Client: The target is the bacterial divalent-cation tolerance protein CutA: MSDFNLIIVTAPDEEVAASIAKTIVEERLAGCVNIVKGIRSIYSWEGKTEDEPEVMMFIKTRKSLYKPLERRLIDLHPYSVPEVICLELKDGSEDYFKWLRDVTVDI

The starting nanobody, numbered sequentially rather than by an antibody scheme, is: QVQLAESGGGLVQPGGSLRLSCSASGGTGYLNYMGWYRQAPGKQRELVASIIEGSTVTTNYADSVKGRFTISRDNVEKRVYLEMNNLKPEDTAVYYCNAYEVRRGYWGQGTQVTVSS

Structure prediction before any mutation:
Amino acid sequence: MSDFNLIIVTAPDEEVAASIAKTIVEERLAGCVNIVKGIRSIYSWEGKTEDEPEVMMFIKTRKSLYKPLERRLIDLHPYSVPEVICLELKDGSEDYFKWLRDVTVDI
Amino acid sequence: QVQLAESGGGLVQPGGSLRLSCSASGGTGYLNYMGWYRQAPGKQRELVASIIEGSTVTTNYADSVKGRFTISRDNVEKRVYLEMNNLKPEDTAVYYCNAYEVRRGYWGQGTQVTVSS
């Protein structure tokens, strides 16, 4: 496994996602955020099936930054129980990972 | 159910000021996030400003309103405000207050702001 994670977060719309993304990139908690529009979220909550439009965020950063990133995402997210899911990256291009390390904080 | 009600809209000349208010009632807990959106006729609803009270208070503004609009919160009155200064014709829209309980979104009915000479 590499030293990097992919974090998946959903948000209610592109503007909320962009606001969160700008903040975590500016704070160097993440190197890159991709925002994918046009997702449809179907989920169970309080005994009811919900069906809502959302956007998906793909966040790339160091494995070592996951906990401070998660904390910051929860602080910034409009949902009180946001979806924040972490995947370990097995491999990636050397130059991309070098760049990702250069633009994030070393803790 | 969370219920949101906006007030404070109206007609104002360019360069003028308005203060919008949003009250929240109902629901099962404290709403940490409050947002203001606006929608002009024929356009998509857009985020104007938001405030979230997590471990710290974080505010965010659309680029088009930075330096002119200020979002603030009064926990005693359980209200969120949008102070709008130096208003422009491009700010003309229906303004909506928005919040989430868990991940369920709630919207007020909107308040009209018209900036015209």
């Amino acid at each position: 496994m590499s030293d990097f994670n992919l974090i998946i977060v959903t948000a209610p719309d592109e503007e909320v996602a962009a606001s969160i993304a700008k903040t975590i990139v500016e704070e160097r908690l993440a190197g890159c955020v991709n925002i994918v529009k046009g997702i449809r979220s179907i989920y169970s909550w309080e005994g009811k099936t919900e069906d809502e439009p959302e956007v998906m965020m793909f966040i790339k950063t160091r494995k070592s930054l996951y906990k401070p990133l998660e904390r910051r995402l929860i602080d910034l997210h409009p949902y009180s129980v946001p979806e924040v899911i972490c995947l370990e990256l097995k491999d990636g291009s050397e130059d991309y990972f070098k760049w990702l390390r250069d633009v994030t904080v070393d803790i | 159910q969370v219920q949101l009600a906006e007030s404070g809209g109206g007609l104002v000349q360019p360069g003028g000021s308005l203060r919008l208010s949003c009250s929240a009632s109902g629901g099962t807990g404290y709403l940490n996030y409050m947002g203001w959106y606006r929608q002009a006729p024929g356009k998509q609803r857009e985020l104007v400003a938001s405030i979230i009270e997590g471990s710290t208070v974080t505010t965010n503004y659309a680029d088009s309103v930075k330096g002119r609009f200020t979002i603030s919160r009064d926990n005693v009155e359980k209200r969120v405000y949008l102070e709008m200064n130096n208003l422009k014709p491009e700010d003309t829209a229906v303004y909506y207050c928005n919040a989430y309980e868990v991940r369920r979104g709630y919207w007020g009915q909107g308040t009209q702001v018209t900036v015209s000479s």

Consultant: Every structure and binding outcome here comes from a computational prediction, not a measurement.

Client: What do the binder replacements G54K and V102G do in the first trial?

Consultant: Predicted binding is stronger, and this becomes the working design. In CDR2, G54 only grazes target D75, whereas K54 rests against it and hydrogen-bonds to the target backbone at I74, H77 and Y79. Lysine suits the exposed carbonyls at a helix end. In CDR3, G102 gives up valine's packing with target W45 and V81 but keeps the backbone pairing with S80. The lysine's bonds may explain the gain, though the two replacements aren't separated.

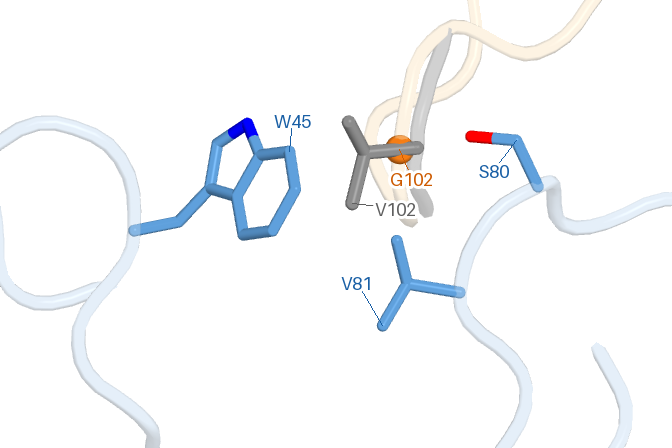
V102G beside target W45, S80 and V81, with the old side chain gray, the new one orange and target residues blue. In every panel, a dashed line is a polar contact in that particular model; the text follows the consensus of the predictions, so the two can differ.

Client: What about T56D with R103E?

Consultant: Computed binding goes down sharply, so neither is kept. Binder T56 only brushes target R72 and D75, but R103 lies against target Y43 and Y79 and forms a salt bridge with E54. The variant has no reliable pose to inspect, but glutamate would plausibly turn that attraction into repulsion.

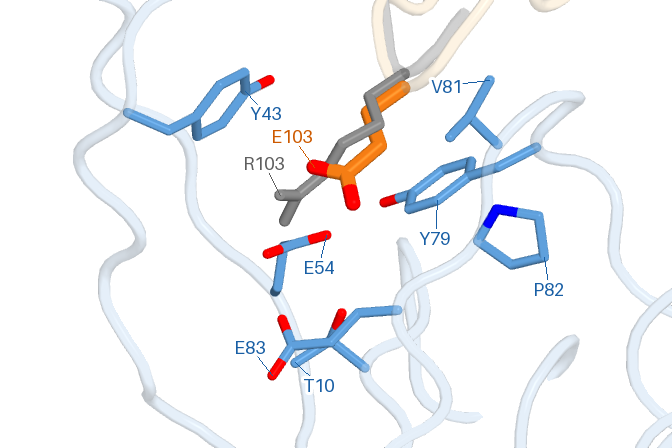
R103E with target Y43, E54 and Y79 among the surrounding residues.

Client: And S55R with R104H?

Consultant: Predicted affinity is about the same, and the working design stays. In CDR2, R55 turns serine's hydrogen bond to target D75 into a salt bridge, but also leans on the similarly charged target R71. In CDR3, H104 trades a salt bridge with target E50 for packing against W45 and E50 and a hydrogen bond to Y43. Gains and losses may cancel.

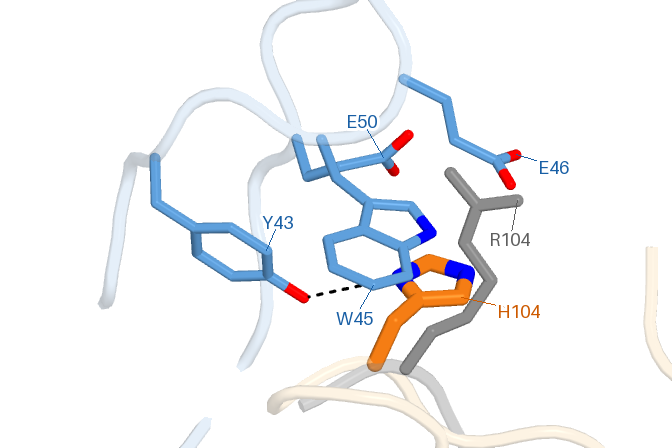
R104H near target Y43, W45, E46 and E50.

Client: How do I52F and Y100M fare?

Consultant: Predicted binding is far weaker, and both are dropped. Binder I52 in CDR2 touches target L76, while Y100 in CDR3 nestles against target P12, P78 and Y79. The variant cannot be placed with confidence. Phenylalanine may crowd its site, and methionine lacks the flat ring that suits proline surfaces.

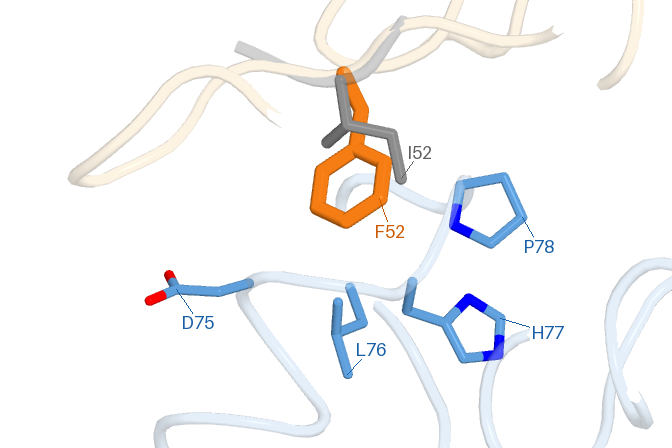
I52F laid onto the earlier design's pose, near target D75, L76, H77 and P78.

Client: What happens with K54S and G102L?

Consultant: Predicted affinity decreases greatly, so the binder keeps K54 and G102. Serine hydrogen-bonds to target D75 but loses lysine's bonds to the target backbone, presumably for lack of reach. Leucine restores packing with target W45 and V81, which doesn't rescue the pair and may carry its own cost.

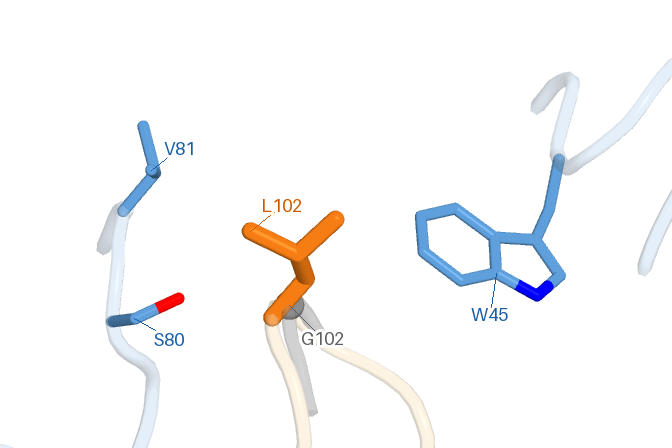
G102L beside target W45, S80 and V81.

Client: And the trial of G102S with R104F?

Consultant: Computed binding hardly moves, and neither is adopted. Binder S102 keeps the backbone pairing with target S80. F104 exchanges the salt bridge to target E50 for packing against W45 and E50. I infer that a small side chain is tolerated at 102, and that aromatic contact can stand in for charge at 104.

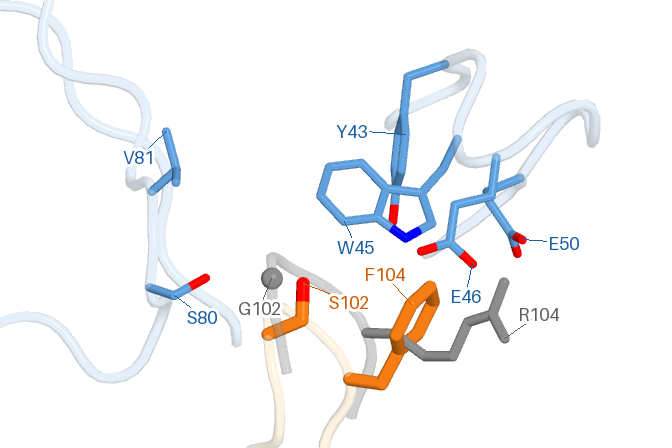
G102S and R104F with target W45, E50, S80 and their neighbors.

Client: What does Y33F do alone?

Consultant: Computed binding goes up, and F33 joins the working design. This CDR1 ring sits against target P78 with or without its hydroxyl. Elsewhere, binder T58 gains a hydrogen bond to target R72 and contact with L76, and binder Y37 meets target E15, while G102 loses one bond to target S80. Shedding a polar group near a nonpolar surface may help, but the ring's own contacts don't explain the gain.

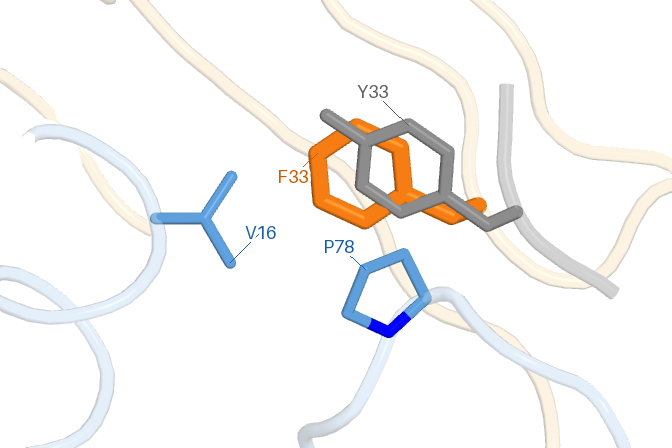
Y33F near target V16 and P78.

Client: How about S55D and Y100E?

Consultant: There is a large decrease in predicted affinity, and both are discarded. With no trustworthy pose, I can only reason from the old contacts. Aspartate puts a negative charge where binder S55 bonds to the acidic target D75. Glutamate substitutes a charge for the ring covering target P12, P78 and Y79.

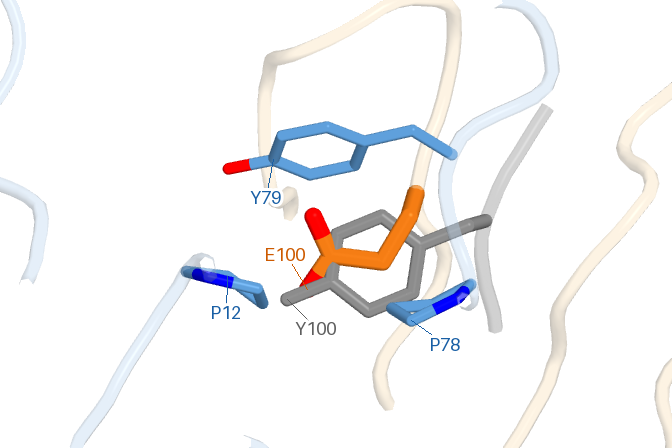
Y100E with target P12, P78 and Y79.

Client: What comes of S55H with R103Q?

Consultant: Predicted binding is weaker, leaving the working design unchanged. Binder H55 touches target D75 without serine's hydrogen bond. Q103 still meets target Y79 and bonds to the backbone of V81, but loses the packing with Y43 and W45 and the salt bridge to E54. Either loss could matter.

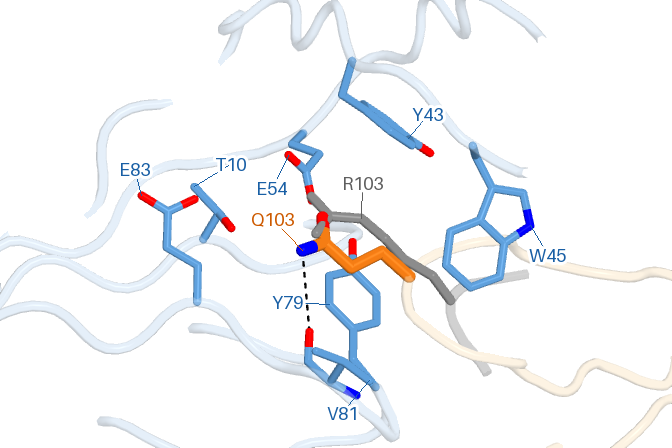
R103Q amid target residues including Y43, W45, E54, Y79 and V81.

Client: And Y100M with G102I?

Consultant: Computed binding goes down steeply, so neither carries forward. No dependable pose emerges. Methionine again removes the ring from target P12, P78 and Y79, while branched isoleucine may hinder the binder's backbone pairing with target S80. Every trial replacing Y100 fares badly, though always alongside a second replacement.

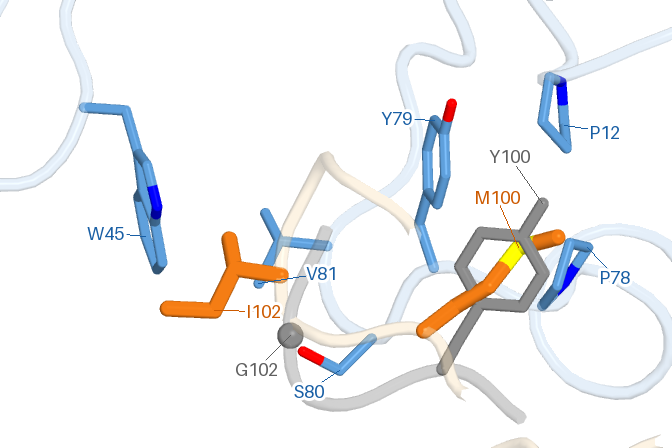
Y100M and G102I with target P12, W45, P78, Y79, S80 and V81.

Client: What about G102L by itself?

Consultant: Predicted affinity decreases, and glycine stays. Leucine adds contact with target W45 and preserves the pairing with S80. However, binder R103 loses its own contact with W45, and binder Y37 and T58 lose theirs with target E15 and R72, respectively. Leucine seems to displace a useful neighbor, so an added contact needn't be a net gain.

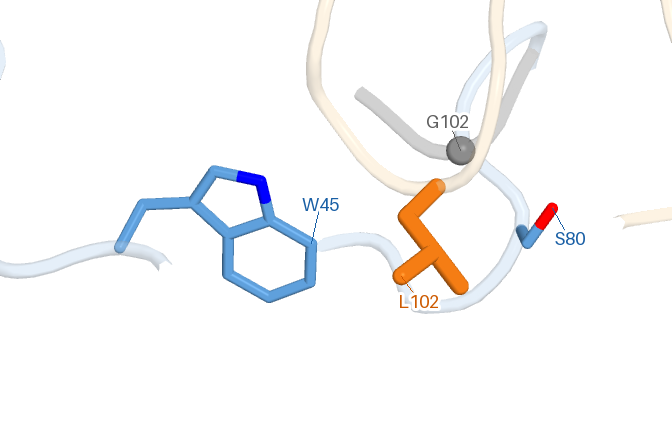
G102L next to target W45 and S80.

Client: How does F33Y with S55R turn out?

Consultant: The pair makes predicted binding weaker and is set aside. Binder Y33 still rests on target P78, and R55 forms a salt bridge to target D75 while touching R71. Binder T58 lets go of target R72 and L76, and R103 of target W45. The restored hydroxyl is the likelier cause, since removing it alone helps.

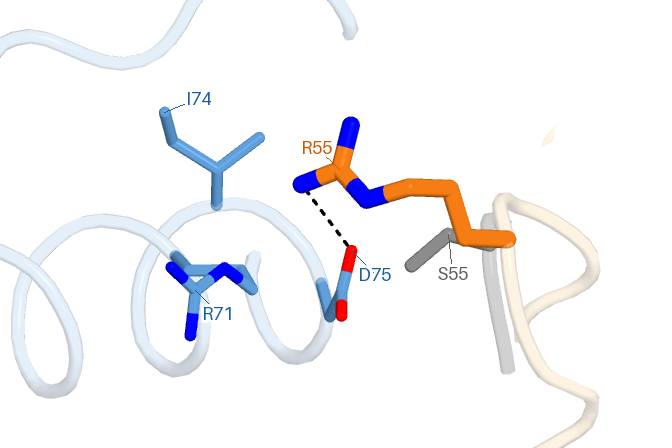
S55R near target R71, I74 and D75.

Client: And I52V with S55R?

Consultant: Predicted affinity increases, and both enter the working design. The smaller valine keeps isoleucine's contact with target L76. Binder R55 again swaps a hydrogen bond for a salt bridge to target D75, despite lying against the positive R71. Binder K54 loses its packing with D75, and T58 its bond to target R72. Since S55R brings no gain in its other pairings, valine may help CDR2 settle, but neither replacement is isolated.

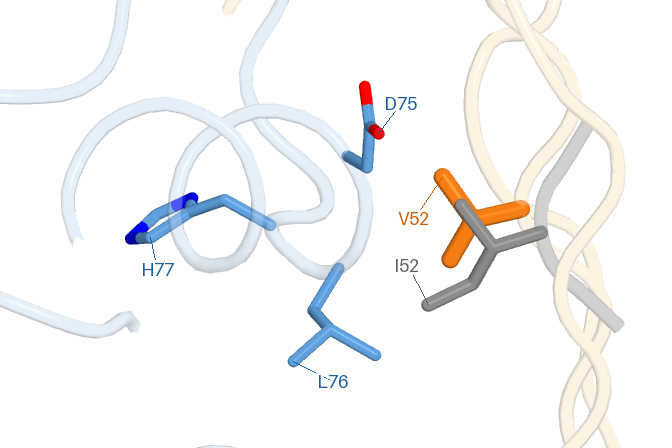
I52V beside target D75, L76 and H77.

Client: What do R55D and R103Y do?

Consultant: Computed binding goes down, so both arginines remain. Binder D55 loses the salt bridge to target D75 and scarcely reaches R71. Y103 lies against target Y43, W45, Y79 and V81 and bonds to the V81 backbone, but has no salt bridge to E54. Broad packing apparently can't make up for losing both charge pairs.

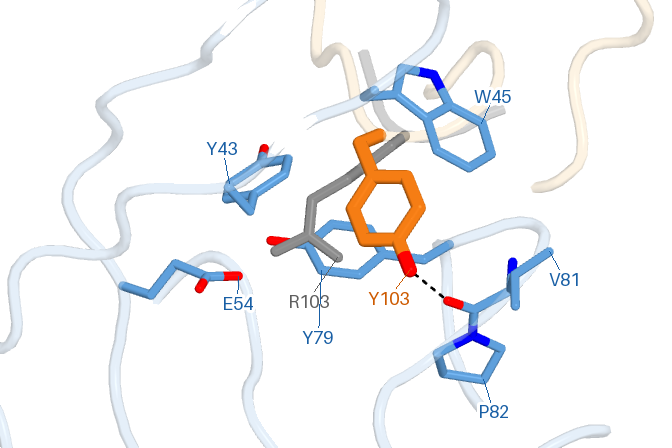
R103Y among target Y43, W45, E54, Y79, V81 and P82.

Client: What about V52F alone?

Consultant: Predicted binding is much weaker, and valine is retained. Phenylalanine keeps the contact with target L76 and adds H77. Binder K54 and T58 regain contacts with target D75 and R72, while binder R103 loses a hydrogen bond to target Y43. These shifts don't explain so large a drop, though the ring may be too bulky here.

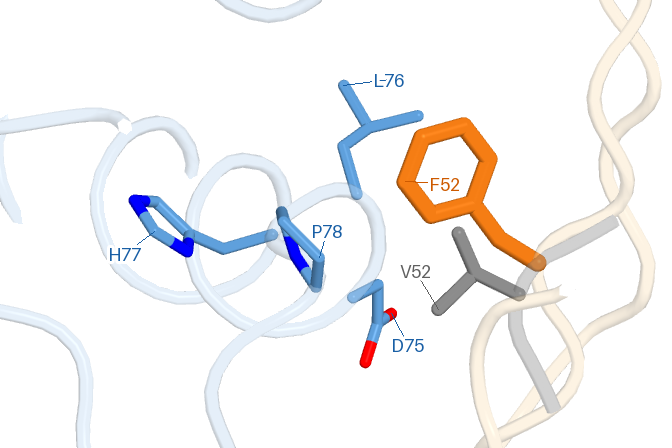
V52F with target D75, L76, H77 and P78.

Client: And V52Q with G102L?

Consultant: Predicted affinity decreases sharply, and neither is kept. Binder Q52 exchanges nonpolar contact with target L76 for hydrogen bonds to the backbone of D75, L76 and H77, which may not repay the cost of taking an amide out of water. L102 again meets target W45 and is unfavorable alone, so the blame may be shared.

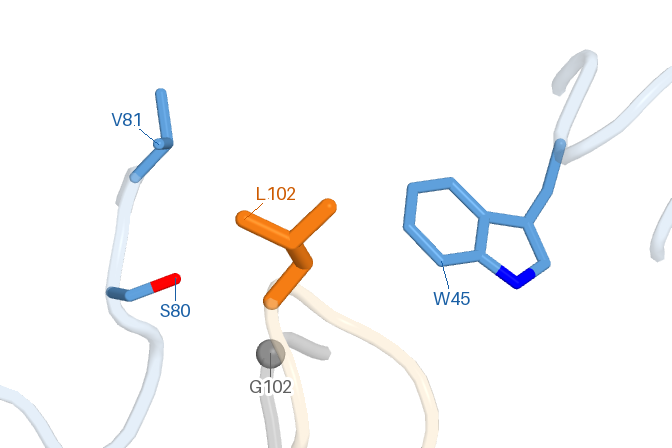
G102L near target W45, S80 and V81.

Client: Which design comes out best overall?

Consultant: The working design carrying Y33F, I52V, G54K, S55R and V102G. Its predicted binding is far stronger than the starting nanobody's, and its interface is modelled with confidence. Its sequence is: QVQLAESGGGLVQPGGSLRLSCSASGGTGYLNFMGWYRQAPGKQRELVASIVEKRTVTTNYADSVKGRFTISRDNVEKRVYLEMNNLKPEDTAVYYCNAYEGRRGYWGQGTQVTVSS

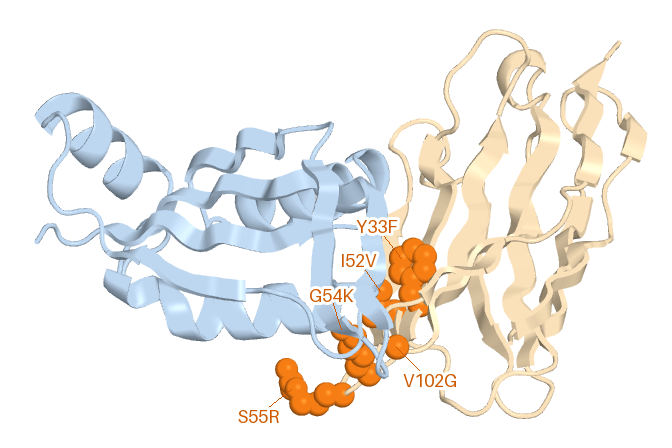
The final complex, with the target pale blue, the binder pale orange and side chains that differ from the start as orange spheres.

Client: What does this target want from a binder?

Consultant: The predictions favor aromatic rings around target P78, with phenylalanine at binder position 33 and tyrosine at 100. They also favor long, positive side chains: K54 for the target backbone at I74, H77 and Y79, R103 for target E54 and the nearby aromatics, and, less certainly, R55 for target D75. The binder's framework contributes too, with Y37 and L47 meeting target D13, E15 and V16.

Binder position 52 does best with a compact, nonpolar side chain against target L76, and 102 with glycine, or perhaps serine, pairing its backbone with target S80. Position 104 appears more tolerant. The predictions argue against phenylalanine at 52 and leucine at 102 and, from paired replacements only, against glutamine at 52, acids at 55 or 103, shortening K54 and removing the ring at 100.